Side-chain changes in a nanobody directed at a PPC domain-containing protein

The site on this PPC domain-containing protein from Tissierellia poses a problem of mixed chemistry. A helix presents an aromatic ring among glutamates, while nearby strands carry lysines, tyrosines and asparagines. A binder must cover the nonpolar surfaces without stranding charged groups away from water. All structures, and all judgements of whether binding rises, falls or holds, come from computation rather than measurement.

Target sequence: MRYREYYDNVLVRIEKGEDVVEKLFELVEKLQLKNGSISGIGASDNITVGLYSVEKQEYTKKNFTGEMEITSILGNISTMNDKPYLHMHITFADENLNVHGGHLNEAIISATCEIIINKIDEKVDRFKDSETGLNLYDI

Starting nanobody sequence: QVQLQESGGGLVQAGGSLRLSCAASGNTDSLNSVGWYRQAPGKEREFVAAIIGRSYTLYADSVKGRFTISRDNAKNTVYLQMNSLKPEDTAVYYCASMDEIYWGQGTQVTVSS

A model of the two together, with the target as the first chain:
Amino acid sequence: MRYREYYDNVLVRIEKGEDVVEKLFELVEKLQLKNGSISGIGASDNITVGLYSVEKQEYTKKNFTGEMEITSILGNISTMNDKPYLHMHITFADENLNVHGGHLNEAIISATCEIIINKIDEKVDRFKDSETGLNLYDI
Amino acid sequence: QVQLQESGGGLVQAGGSLRLSCAASGNTDSLNSVGWYRQAPGKEREFVAAIIGRSYTLYADSVKGRFTISRDNAKNTVYLQMNSLKPEDTAVYYCASMDEIYWGQGTQVTVSS
Repeated sequence: MRYREYYDNVLVRIEKGEDVVEKLFELVEKLQLKNGSISGIGASDNITVGLYSVEKQEYTKKNFTGEMEITSILGNISTMNDKPYLHMHITFADENLNVHGGHLNEAIISATCEIIINKIDEKVDRFKDSETGLNLYDI
Repeated sequence: QVQLQESGGGLVQAGGSLRLSCAASGNTDSLNSVGWYRQAPGKEREFVAAIIGRSYTLYADSVKGRFTISRDNAKNTVYLQMNSLKPEDTAVYYCASMDEIYWGQGTQVTVSS
């Protein structure tokens, strides 16, 4: 992974064989980011996404392999229990250009992934909402 | 449904070592990132250590250099090696997913002086 801090932004290049989730968590921790937004595009050969059921309070998870275009990574940076909290969704096209997506669990980069982080200079925490079972912004 | 079960707790002398295990069962594909937390009597639950994805590790300052988190993906198990234990490490230890949706039942660690 390579990155450059640029005013209120961080430019990120995630390299072949690296996991988007692992590397962004590493970067957010290294730079001590407490709030911000994430946007990116790239290519992957192994993506795992989830879909949360509020009624069942559980995830359905699906893994995709093969040549895939990451058409979006969108997310935010916050904190929970004194550690980084990353919330990201992904959309991607398979080799037939059918579009899939969900809550990003893992994405292994096959060529490159280019990400911009917009920093927000104010900490934001999350709390667990007992009604949904989700971790919500504490705002 | 994911289930997490901790093991390896017990009574140990100060300066001793323990290895905790967090075994995952059910829909284990949902555990890409796992953390350890602890709660001492009358205190808030606090973060101890986490493993993110394949190999990125994070530690609370209070355990850095003494505790090591690792995983064995073939066994769907995450380990916490605890060395140089202190009475202050006495707590119930929990493993959880990093989004804190799935929790184990906890295992007691007691460090005597």

Numbering is sequential along each chain and follows no antibody scheme. Every change is made in the binder, and each design is compared with the parent sequence, the best one up to that point.

The first design makes D99A in CDR3, where the aspartate's backbone hydrogen-bonds to target N135. If the binder takes on this change, its engagement with the target will likely be preserved. Alanine makes no steady contact, so the bond appears dispensable. The parent sequence stands.

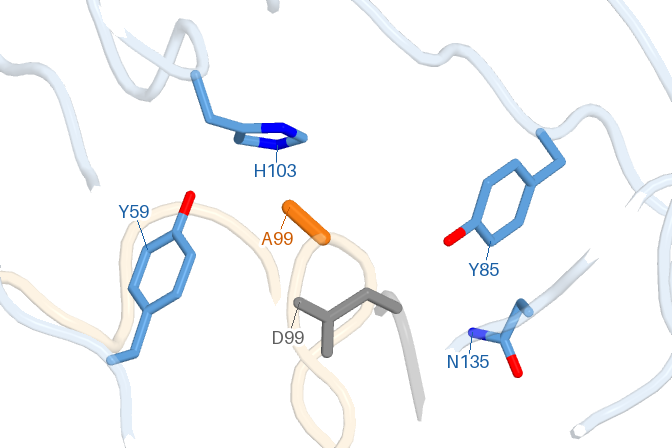
D99A near target Y59, Y85, H103 and N135, with the old side chain gray, the new one orange and target residues blue. Dashes in these pictures mark polar contacts in a single prediction; some don't hold up in repeat predictions, and the text doesn't count them.

The next design pairs Y56F in CDR2 with M98E in CDR3. Y56 lies against target E22, F25 and E26 and hydrogen-bonds to E29, while M98 rests on target F25 and K83. The variant is predicted to be affinity-enhancing and becomes the parent sequence. F56 keeps the packing and a backbone bond to E22, and trades the hydrogen bond to E29 for packing. E98 forms a salt bridge with target K61 and a hydrogen bond with N105. Either the more hydrophobic ring or the new charge pair could be responsible.

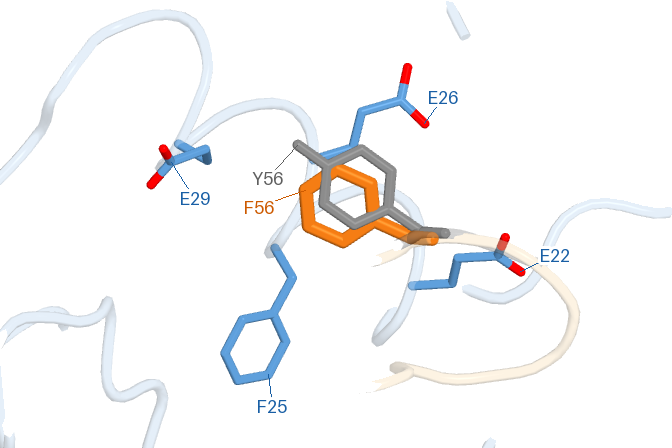
Y56F beside target E22, F25, E26 and E29.

I52N and L58Q alter CDR2 residues that pack against target F25 and E29, respectively. Once they are made, the modelled interaction is severely undermined, and both are discarded. N52 hydrogen-bonds to target E22, Q58 only grazes F25 and K83, and binder R54 and S55 lose their backbone bonds to E22. Polar amides probably cover this helix poorly, though their separate effects are unresolved.

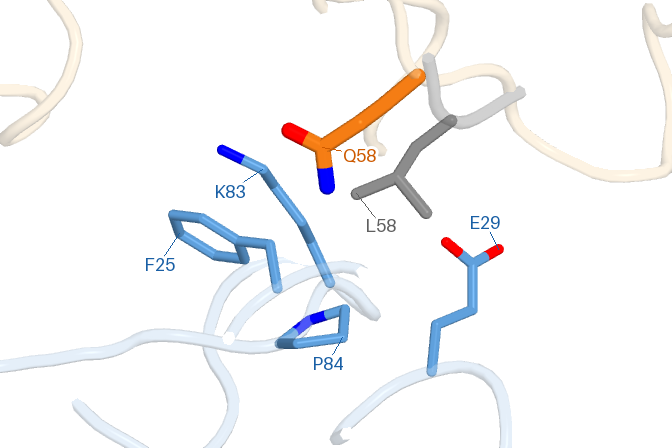
L58Q with target F25, E29, K83 and P84.

Another design combines N27S, at a CDR1 position without steady contact, with L58A, which shortens the leucine lying on target E29. After these changes, the binder is predicted to show about the same affinity as the parent sequence, which is retained. S27 remains uninvolved and A58 scarcely reaches E29, suggesting that the leucine's packing contributes little.

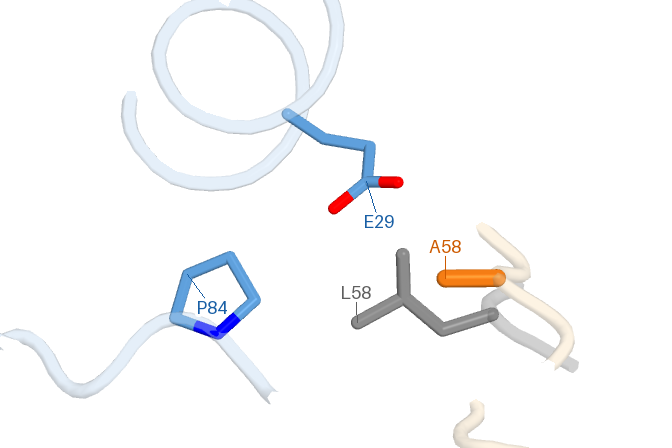
L58A with target E29 and P84.

I52T and L58F again replace the side chains on target F25 and E29. Together they are expected to lower affinity sharply and are not kept. No reliable bound arrangement emerges, so contacts cannot explain the result or assign it to either change.

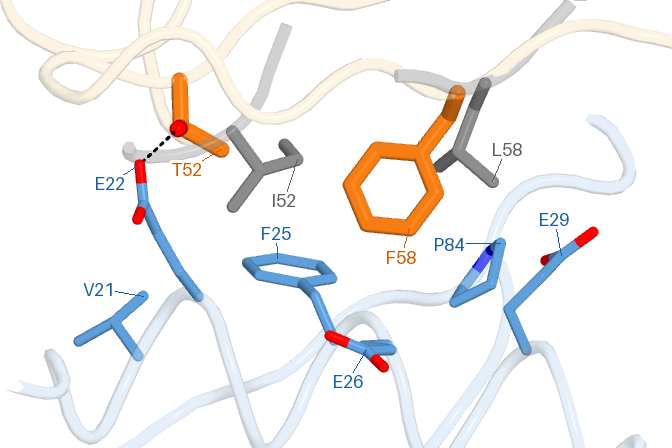
L58F and I52T with target V21, E22, F25, E26, E29 and P84.

R54S is next paired with E100D. In CDR2, R54 bonds to target E22 through its backbone. In CDR3, E100 forms a salt bridge with target K83, a hydrogen bond with N81 and a backbone bond with K128. Modelled in complex, the variant seems no different as a binder, and the parent sequence stays. S54 keeps the backbone bond and adds another hydrogen bond to E22, whereas the shorter D100 holds no steady contact. Either the E100 contacts matter little or the serine offsets their loss.

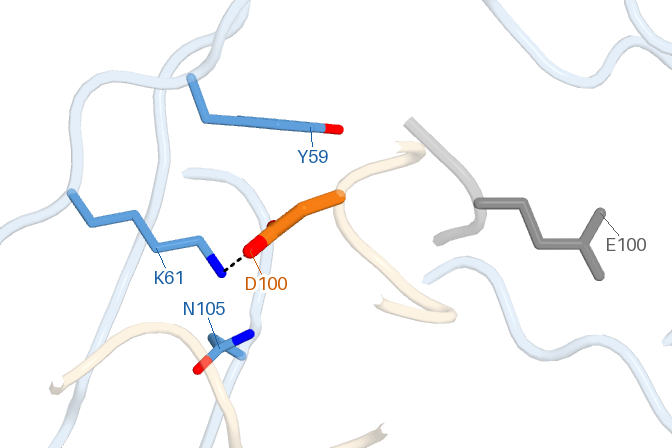
E100D near target Y59, K61 and N105, with the old binder laid onto the new pose.

N32L replaces a CDR1 asparagine that hydrogen-bonds to the backbone of target N105. With this change, engagement will likely be preserved, leaving the parent sequence in place. Leucine packs against N105 and E106, which may compensate for the missing bond.

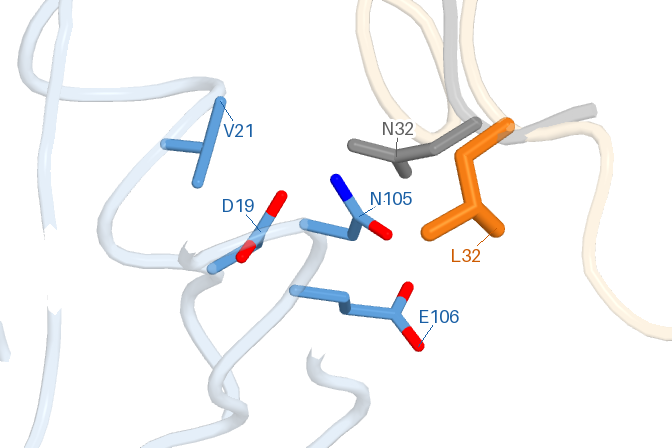
N32L with target D19, V21, N105 and E106.

L31I alters a CDR1 residue without steady contact, and the accompanying F56Y restores the hydroxyl to the ring on target E22, F25, E26 and E29. This variant is predicted to be affinity-lowering and is dropped. I31 brushes target K61, and Y56 regains its hydrogen bond to E29. That bond may not repay the cost of taking the hydroxyl out of water. This would fit the earlier gain with F56, but neither design isolates the position.

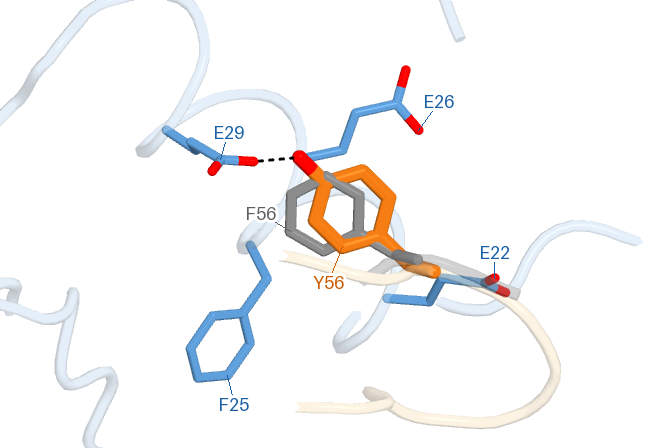
F56Y beside target E22, F25, E26 and E29.

D99G removes a side chain that, in the current parent sequence, packs on target Y59, while its backbone bonds to N135. Once the change is made, the computed interaction is preserved, and the parent sequence is unchanged. Glycine keeps the N135 bond, as a backbone contact allows, so the side chain seems to add little.

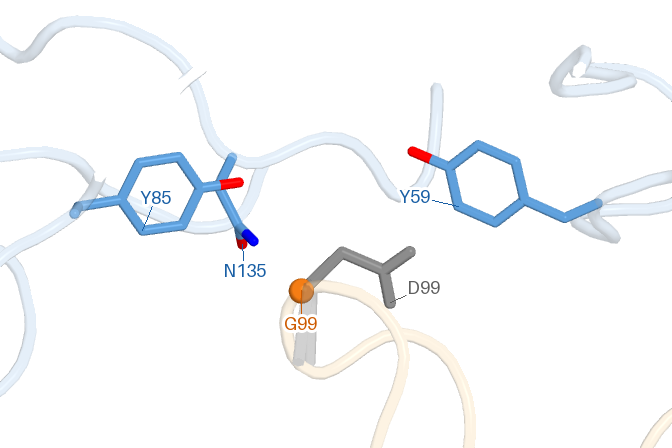
D99G near target Y59, Y85 and N135.

I52W on its own enlarges the residue resting on target F25. After this change, the binder is predicted to show a large loss in affinity, and I52 is retained. Tryptophan still packs on F25, so the contacts do not explain the loss. The bulky indole may simply fit less well than a compact, branched side chain.

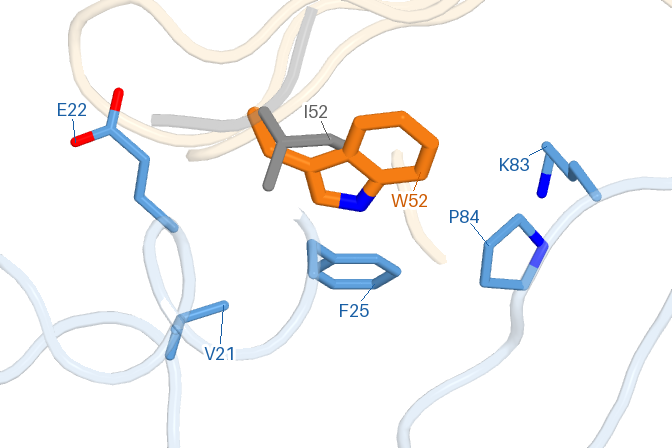
I52W with target V21, E22, F25, K83 and P84.

D99N removes the charge from the aspartate beside target Y59 and N135. It is expected to leave affinity intact and is not adopted. Asparagine keeps the N135 bond and adds packing and a backbone bond with target Y85. As with alanine and glycine, the outcome suggests little dependence on this side chain.

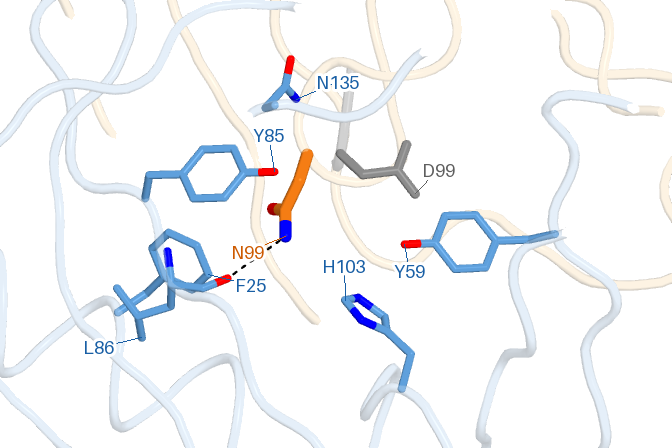
D99N with target F25, Y59, Y85, L86, H103 and N135.

D29L changes a CDR1 aspartate that has no steady target contact. The modelled variant is seemingly a stronger binder and becomes the parent sequence. Leucine only skims target T48 and K61, too little to explain the gain. Removing a charge near a glutamate-rich site, or altering the loop's shape, might contribute.

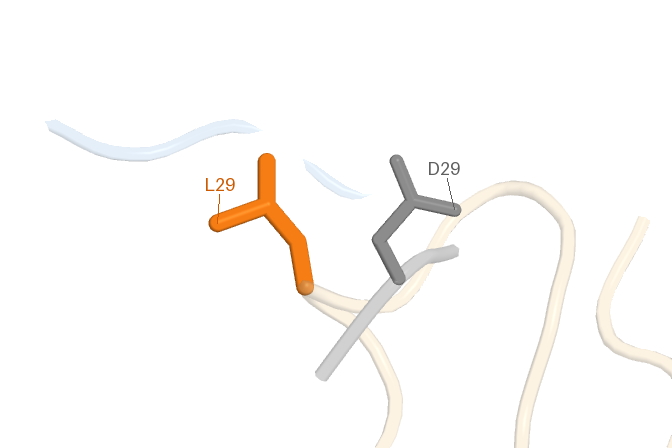
D29L, with the old binder laid onto the new pose and no target residue close enough to draw.

T28I, at a CDR1 position with no steady contact, is combined with R54S, at the residue whose backbone bonds to target E22. If the binder takes on both, engagement will likely be preserved, so the parent sequence stands. I28 finds no steady partner, and S54 again adds a hydrogen bond to E22 without evident benefit.

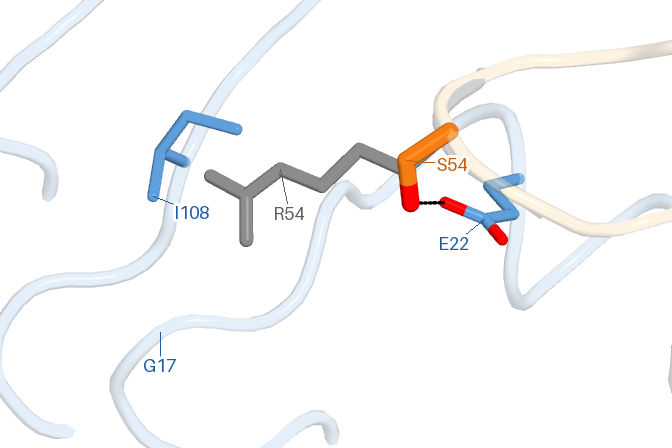
R54S with target G17, E22 and I108.

L58M exchanges the leucine on target E29 for a more flexible side chain. The variant is predicted to be affinity-preserving and is not carried forward. Methionine spreads over target F25, E29 and P84. Taken with the alanine result, this suggests that the extent of packing here matters little.

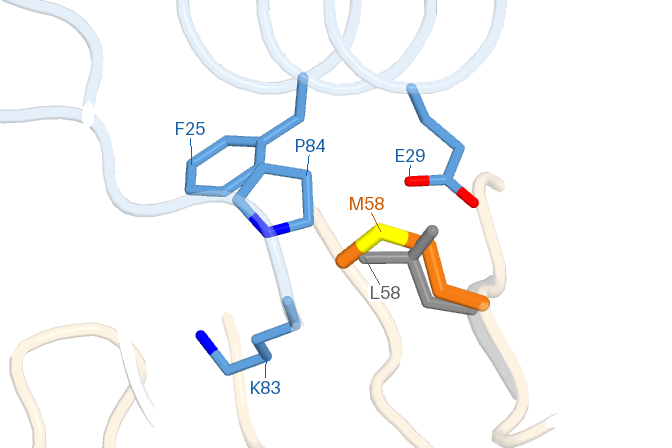
L58M with target F25, E29, K83 and P84.

I52P replaces the isoleucine on target F25 with proline. Once it is made, the predicted interaction is undermined, and the change is rejected. Proline still touches F25, but its ring constrains the backbone and probably cannot reproduce the isoleucine's fit. Like the tryptophan result, this points to shape as well as hydrophobicity.

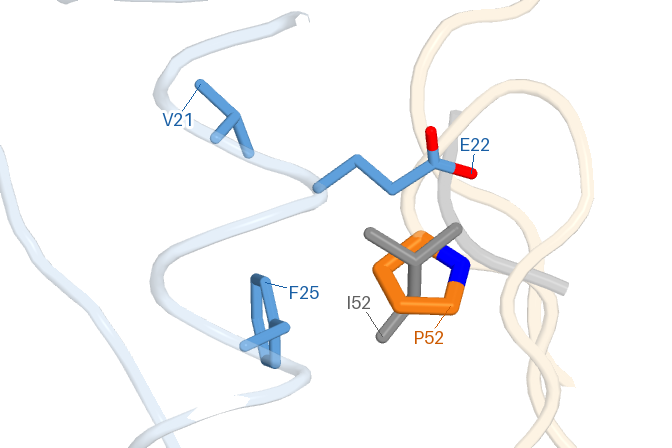
I52P with target V21, E22 and F25.

R54S is then made alone, at the backbone contact with target E22. The binder is predicted to show parity in affinity with the parent sequence, which remains. Serine keeps that contact and adds its hydrogen bond to E22, so the arginine's positive charge appears unnecessary despite the acidic neighbor.

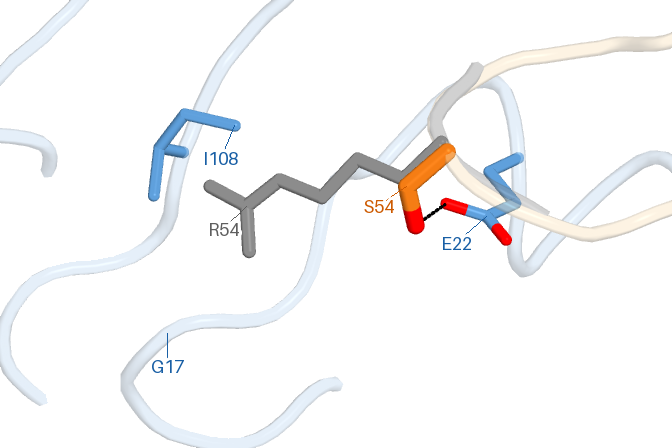
R54S as a single change, with target G17, E22 and I108.

S33N enlarges a CDR1 serine without steady target contact. It is expected to leave affinity intact and is not retained. Asparagine reaches only the fringes of target V21 and F25, probably too lightly to matter.

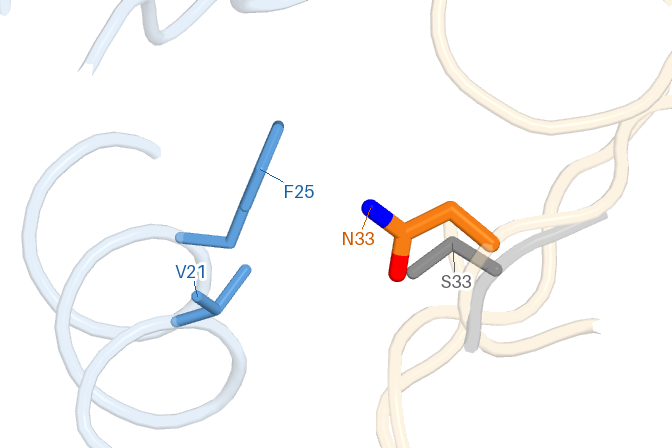
S33N with target V21 and F25.

The best design overall carries D29L, Y56F and M98E. It is predicted to bind far better than the starting nanobody, and its interface is modelled with confidence. The E98 salt bridge to target K61 comes and goes among the models and is not a steady feature of the final one.

Final sequence: QVQLQESGGGLVQAGGSLRLSCAASGNTLSLNSVGWYRQAPGKEREFVAAIIGRSFTLYADSVKGRFTISRDNAKNTVYLQMNSLKPEDTAVYYCASEDEIYWGQGTQVTVSS

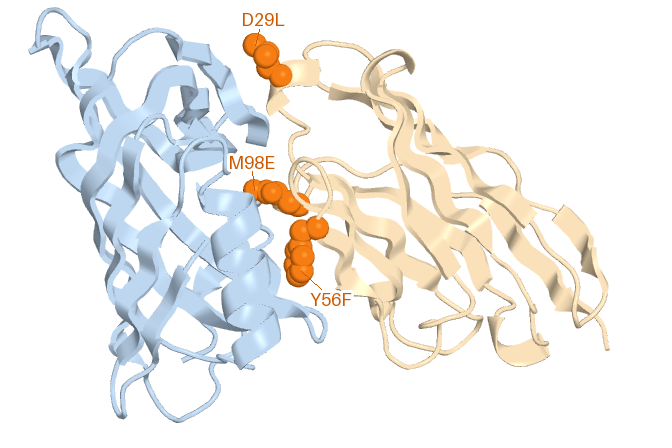
The final complex, with the target pale blue, the binder pale orange and side chains that differ from the start as orange spheres.

The predictions favor a binder that covers the target helix around F25 with well-fitted nonpolar side chains. The clearest preference is for isoleucine at binder position 52, since every design replacing it fares worse, including those with tryptophan or proline alone. Phenylalanine at 56 and glutamate at 98 are favored as a pair, and leucine is favored over aspartate at 29. Binder R54, S55 and F56 hold target E22 through backbone bonds, Y37 and F47 pack on target K83, and I101 and Y102 lie along the strand bearing target Y59, although most of these residues are untested. Binder positions 32, 54, 58 and 99 accept some variety, and added contacts there bring no predicted gain. The main things to avoid are altering the size or shape of I52 and giving up nonpolar packing on the helix for the sake of a hydrogen bond.